A binder at this site on the enterobacterial histidine utilization repressor has to cover greasy aromatic rings while also satisfying the backbone groups, hydroxyls and charges around them. Burying a ring is generally favorable, but burying a polar group without a partner is costly. Structures and binding effects here all come from computation, with nothing measured in the laboratory.

Target sequence: MYSSRSRSAPAPFYETVKQDICKKIADGVWQPHDRIPSEAELVAQYGFSRMTINRALRELTDEGWLVRLQGVGTFVAEPKRPVRAV

Starting nanobody: QVQLQESGGGLVQAGGSLRLSCAASGGTSGIIVMAWFRQAPGKAREFAAGIMTSNGATDYEDSVKGRFTISRDNAKNTMYLQMNSLKPEDTAVYYCAARERYRDSSTGTDLYKMYWGKGTQVTVSS

This is the structural model for those sequences.
Amino acid sequence: MYSSRSRSAPAPFYETVKQDICKKIADGVWQPHDRIPSEAELVAQYGFSRMTINRALRELTDEGWLVRLQGVGTFVAEPKRPVRAV
Amino acid sequence: QVQLQESGGGLVQAGGSLRLSCAASGGTSGIIVMAWFRQAPGKAREFAAGIMTSNGATDYEDSVKGRFTISRDNAKNTMYLQMNSLKPEDTAVYYCAARERYRDSSTGTDLYKMYWGKGTQVTVSS
């Protein structure tokens, strides 16, 4: 989802990474519970600093897109589904 | 295919400066990011600096911030790394990298590929 940011000063590199990851999840390229590339792999794939990649992943985790298991990896979160009684 | 050629490496004393160049050729219109990575002997390759081609925004690893400056000449498809206040810890092979975005005509989706140069040696003596 593209965030509704004001004006021509788009977010730095971490917003670009966030938007790209969210698009891959939304398009089904990455499925719930899939492991996404590590921070080091993403640094090599994007050409951005580790701090930029780390911030993007942390924010997406906080927003519920990812689950981070320290020492194991980062995974696509299960989407929240409202459970409704019939 | 994108081809990358680094130059400007060499031997320099601590506290000195070097300027690296990376010339991109071979269909460069899809390059969206150019970056410098470095690899010291026996260590993993690590990010040093990057630049977005669309707006010139830059990103730096903390260990080089304030000492290294990445820049790009759009007309020449050439990226530069100005390295000042060099330390022995900066000794490494420096690699140019470029991230290409291209459209897959069969699916209509964007695909990405990272290209790497062969590297140039930088040696900083104490």

Residues are numbered sequentially along each chain, without an antibody scheme. Every substitution is in the nanobody, and each mutant is compared with the parent sequence, the best design up to that point.

## Mutant 1: M52R + A57W

Met52 and Ala57, in CDR2, both rest against target Phe13. The pair of substitutions is predicted to be helpful and is carried forward. Both new residues still touch Phe13, while Arg52 adds hydrogen bonds to target Thr16 and the Ala11 backbone, and Trp57 reaches target Pro10. Nanobody Met114 also picks up target Tyr46. Wider nonpolar coverage and polar anchoring may both contribute.

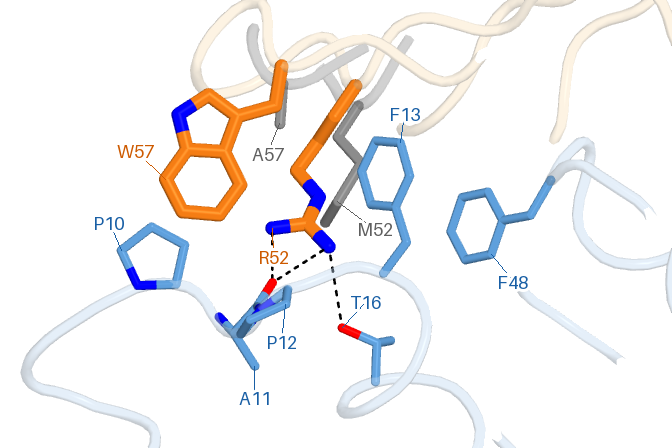
M52R + A57W near target Pro10, Ala11, Phe13 and Thr16, with old side chains gray, new ones orange and target residues blue. Only one of the repeated predictions is pictured each time, with dashes for its possible hydrogen bonds; the discussion ignores those that don't recur across predictions.

## Mutant 2: G30N + R52M + L111G

Arg52 holds the contacts just described, whereas Gly30 (CDR1) and Leu111 (CDR3) have no persistent partner. This mutant is a poorer predicted binder. Met52 keeps target Phe13 but cannot make arginine's hydrogen bonds, a plausible cause, although the other substitutions, still out of contact, could act indirectly.

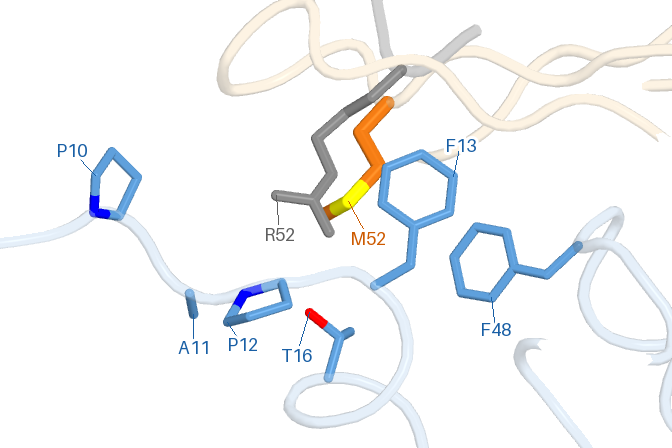
R52M beside target Ala11, Phe13 and Thr16.

## Mutant 3: R52S + W57A

Arg52 and Trp57 jointly cover target Phe13. Shrinking both is predicted to be very harmful, and no reliable complex emerges. The starting design manages with Ala57, so losing bulk at both positions together may be the problem.

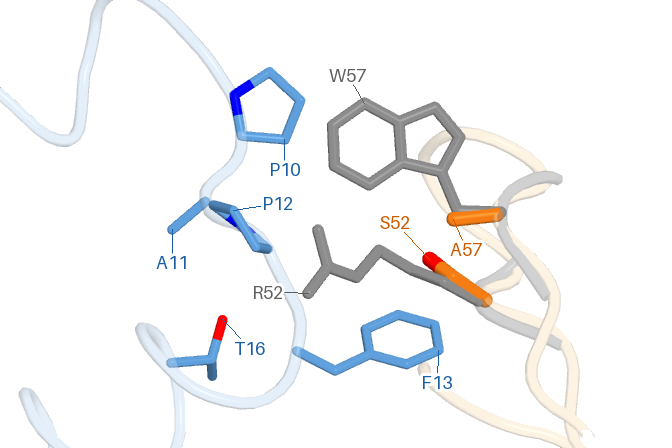
R52S + W57A laid onto the parent's pose, near target Pro10, Phe13 and Thr16.

## Mutant 4: D59G + R99G

Asp59 (CDR2) touches target Phe13 and hydrogen-bonds to Ser49 and Thr52. Arg99 (CDR3) bonds to the target's Gln45 backbone and leans on Tyr46. The double glycine is a far poorer predicted binder, with no dependable placement. Removing two polar anchors at once is the likely reason.

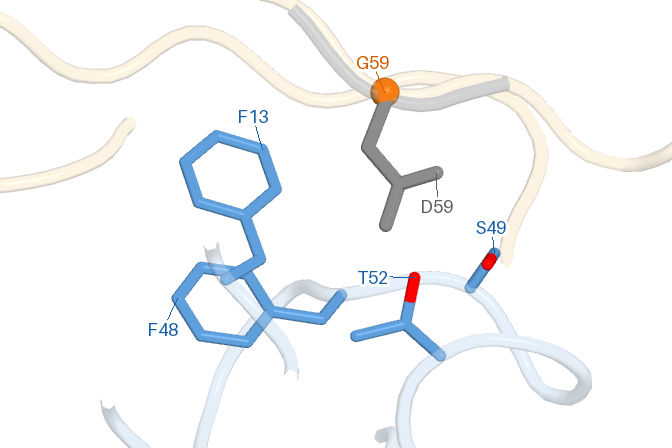
D59G laid onto the parent's pose, near target Phe13, Ser49 and Thr52.

## Mutant 5: G50L + R99H

Gly50 (CDR2) grazes target Gly47, and Arg99 engages target Gln45 and Tyr46. The prediction is strongly harmful, leaving the binding geometry uncertain. Leucine may crowd the target backbone, or histidine may fail to replace the hydrogen bond.

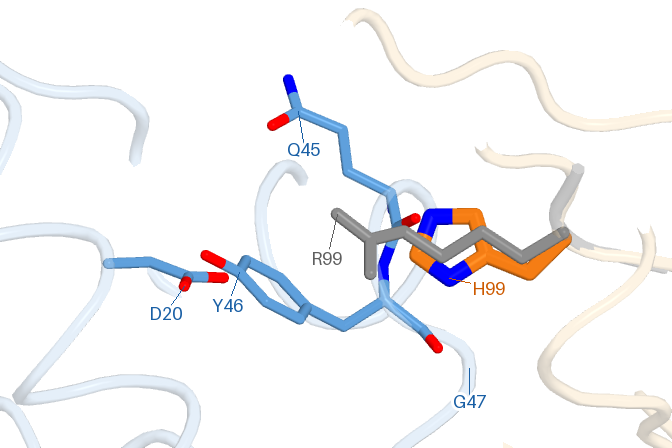
R99H laid onto the parent's pose, near target Gln45 and Tyr46.

## Mutant 6: A35T + T58I + D59E

Ala35 (CDR1) sits on target Gly47, Thr58 brushes target Phe13, and Asp59 bonds to target Ser49 and Thr52. The result is a much poorer predicted binder that finds no convincing position. Glutamate keeps the charge, but its extra carbon could misalign the hydrogen bonds. Either companion could also be responsible.

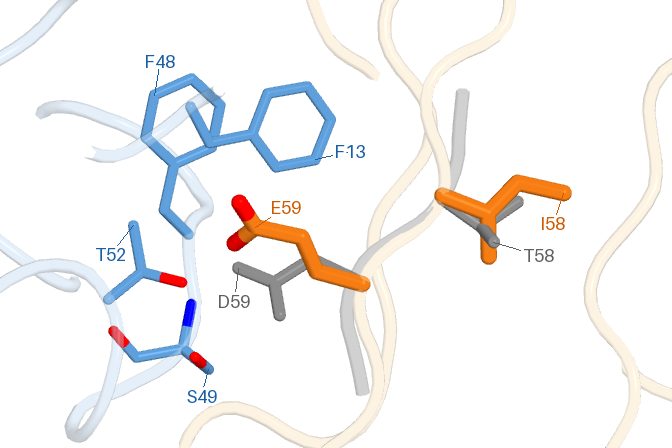
T58I + D59E laid onto the parent's pose, near target Phe13, Ser49 and Thr52.

## Mutant 7: V33L + M114I

Val33 (CDR1) lies against target Gly47 and Phe48, and Met114 (CDR3) against target Gln45 and Tyr46. These substitutions are predicted to be very harmful, and the complex becomes ill-defined. Both preserve hydrophobicity, which suggests that shape matters at one or both positions.

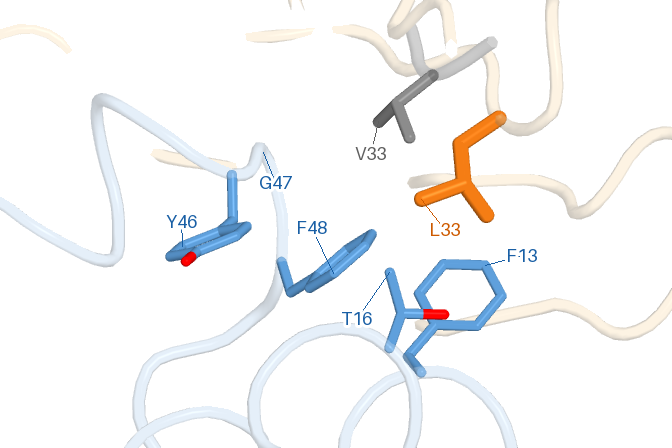
V33L beside target Gly47 and Phe48.

## Mutant 8: A35K + R52D

Ala35 contacts target Gly47, while Arg52 spans target Ala11, Phe13 and Thr16. Far poorer binding is predicted, without a trustworthy structure. Lysine probably forces a long, charged chain into a tight space, and aspartate lacks arginine's reach and hydrogen-bond donors.

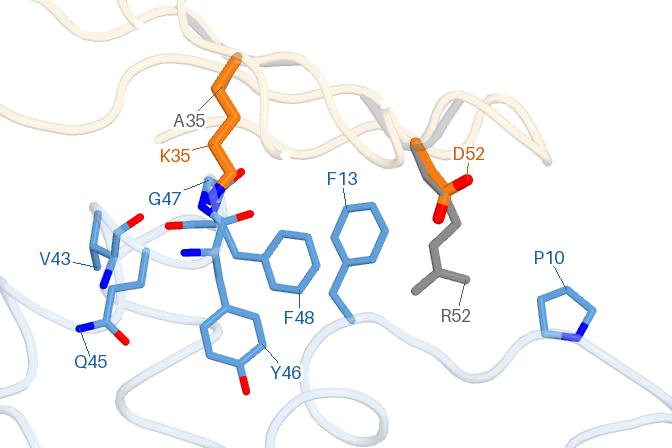
A35K + R52D laid onto the parent's pose, near target Phe13 and Gly47.

## Mutant 9: A35I + W57Y

Ala35 meets target Gly47, and Trp57 covers target Pro10 and Phe13. This too is a much poorer predicted binder, with its placement unresolved. Since even alanine is workable at 57, crowding by Ile35 is the stronger suspect, though it is not tested alone.

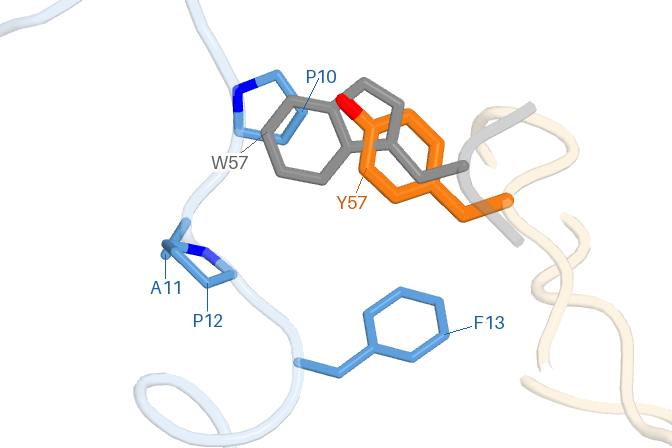
W57Y beside target Pro10 and Phe13.

## Mutant 10: V33I + R52H + T58R

Val33 touches target Gly47 and Phe48. Arg52 bonds to target Ala11 and Thr16 beside Phe13, which Thr58 only skims. The trio is predicted to be severely harmful and yields no credible arrangement. Extra bulk at 33 or 58, or shorter reach at 52, could each explain it.

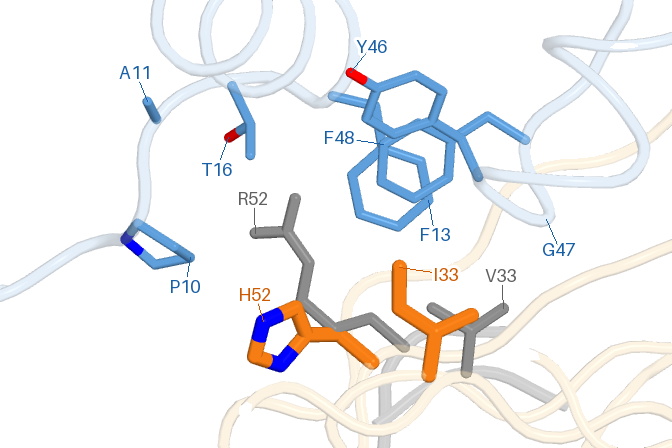
V33I + R52H near target Phe13, Thr16, Gly47 and Phe48.

## Mutant 11: N55T + M114G

Asn55 (CDR2) has only a glancing contact with target Pro10, while Met114 rests on target Gln45 and Tyr46. The mutant is a far poorer predicted binder, and its position on the target is unclear. Glycine removes packing and may loosen CDR3, but Thr55 may share the blame.

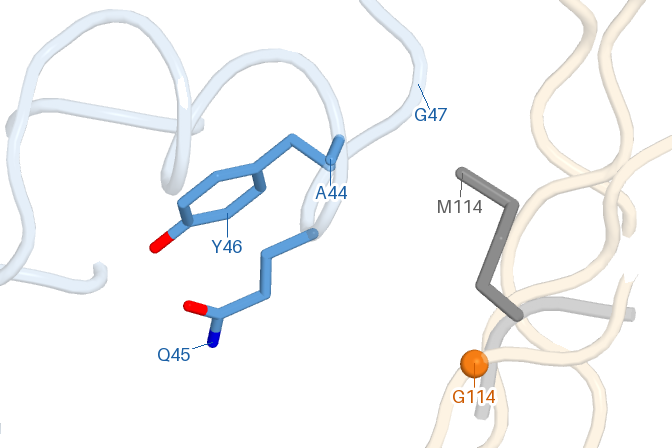
M114G beside target Gln45 and Tyr46.

## Mutant 12: G50R + N55L + T58S

Gly50, Asn55 and Thr58 lightly touch target Gly47, Pro10 and Phe13, respectively. Replacing them is predicted to be very harmful, with no settled complex. Such faint contacts explain little, although arginine, like leucine earlier, may not fit at 50.

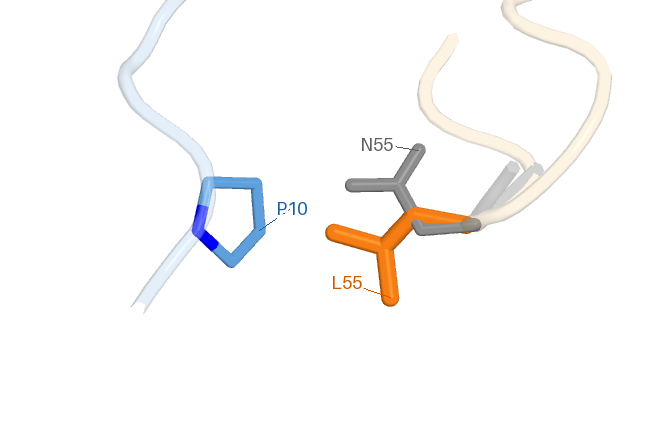
N55L laid onto the parent's pose, near target Pro10.

## Mutant 13: G30N

Gly30 makes no lasting contact with the target. Alone, this substitution is predicted to be helpful, and it joins the parent sequence. Asn30 has no steady partner either, so contacts do not explain the gain. The loss in mutant 2 now seems more likely to come from R52M or L111G.

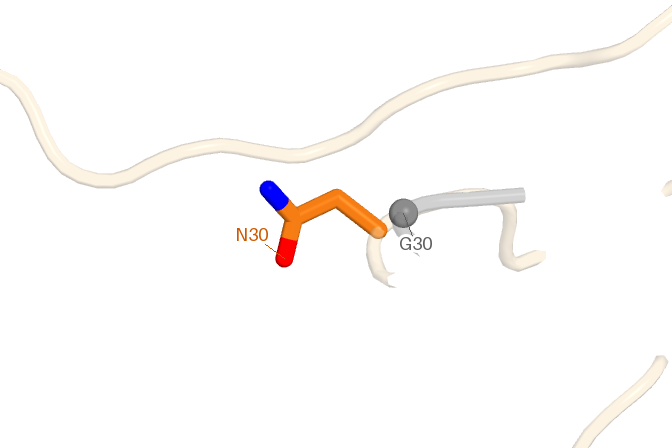
G30N, with no target residue close enough to draw.

## Mutant 14: R99N

Arg99 hydrogen-bonds to the target's Gln45 backbone and lies along Tyr46. The single substitution gives a much poorer predicted binder with no reliable structure. In these surroundings, the shorter side chain apparently cannot replace arginine's packing and bonding.

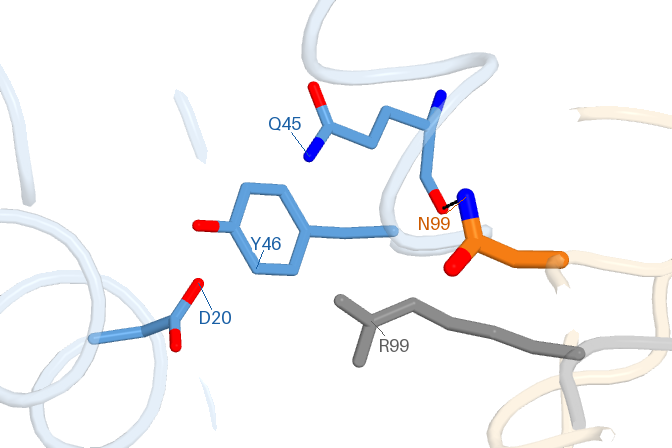
R99N near target Asp20, Gln45 and Tyr46.

## Mutant 15: I32F + R99N + Y112L

Ile32 (CDR1) has no regular partner, Arg99 engages target Gln45 and Tyr46, and Tyr112 (CDR3) just reaches target Asp20. Together, the substitutions make a better predicted binder, which becomes the parent sequence.

Phe32 now meets target Phe48, Asn99 bonds to the backbones of target Gln45 and Tyr46, and Leu112 packs against those same two residues. Elsewhere in CDR3, Arg101 forms a salt bridge with target Asp20, Thr107 touches target Val29, and Thr109 touches target Lys23. The nanobody loses Ala35's contact with Gly47 and Arg52's bond to Thr16.

Leu112 may supply the packing that Arg99 provided, letting asparagine serve purely as a backbone partner. The rescue of R99N requires one or both companions, whose effects are not separated.

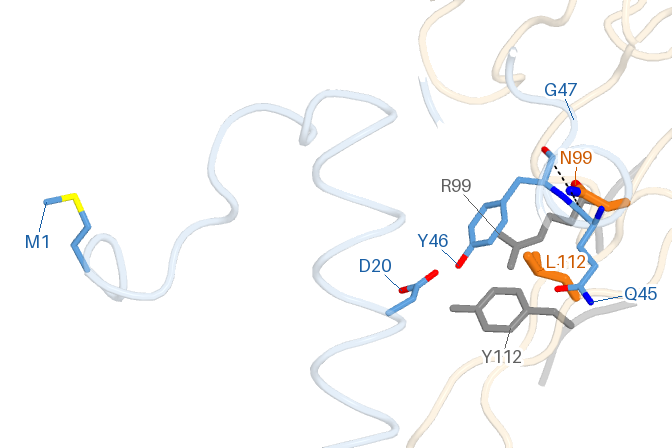
R99N + Y112L near target Asp20, Gln45 and Tyr46.

## Mutant 16: N55T + T109D

Asn55 skims target Pro10, while Thr109 packs against target Lys23 and Lys24 and hydrogen-bonds to the latter. This pair is predicted to be very harmful. Thr55 rests on Pro10, and Asp109 gains a salt bridge to Lys23 but sits near the target's negative Asp27. Nanobody Thr107 loses Val29, and Asp110 loses its backbone hydrogen bond with Lys24. Repulsion and lost contacts probably outweigh the new bridge, although N55T, also present in mutant 11, may contribute.

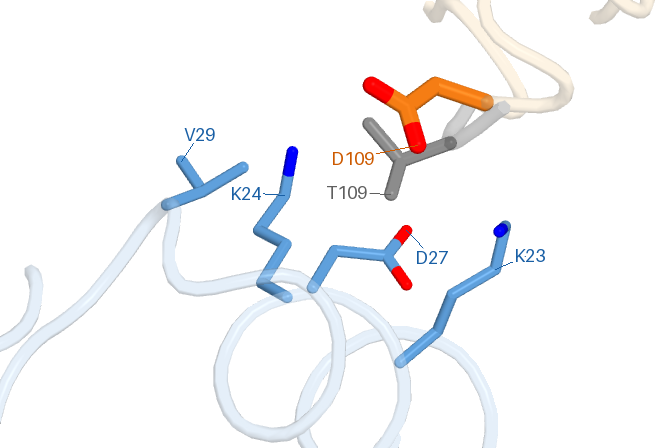
T109D among target Lys23, Lys24, Asp27 and Val29.

## What this target wants

The best design is mutant 15, a far better predicted binder than the start, with a confidently modelled interface. It carries G30N + I32F + M52R + A57W + R99N + Y112L.

Final nanobody: QVQLQESGGGLVQAGGSLRLSCAASGGTSNIFVMAWFRQAPGKAREFAAGIRTSNGWTDYEDSVKGRFTISRDNAKNTMYLQMNSLKPEDTAVYYCAANERYRDSSTGTDLLKMYWGKGTQVTVSS

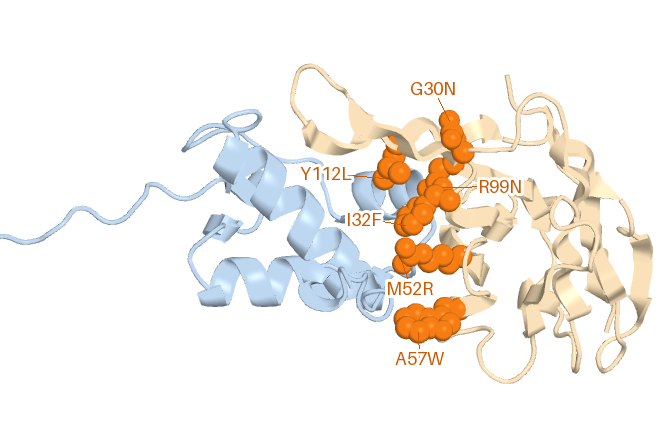
The final complex, with the target pale blue, the nanobody pale orange and side chains that differ from the start as orange spheres.

The predictions favor covering target Phe13 with a long side chain at 52 and a broad ring at 57, here arginine and tryptophan, beside an Asp59 that bonds to target Ser49 and Thr52. The target stretch from Val43 to Ser49 takes close nonpolar packing from nanobody Phe32, Val33, Phe37, Phe47, Leu112 and Met114. Position 99 supplies hydrogen bonds to the target backbone, with asparagine favored only in the company of Phe32 and Leu112. At the charged edge, Arg101 pairs with target Asp20, and neutral Thr109 suits target Lys23 and Lys24.

The predictions argue against enlarging positions 33, 35 and 50 near target Gly47, shortening 52, altering Asp59 or Met114, and placing an acid near target Asp27. These warnings come from combined substitutions, so each is tentative, and position 99 shows how much a residue's value can depend on the substitutions that accompany it.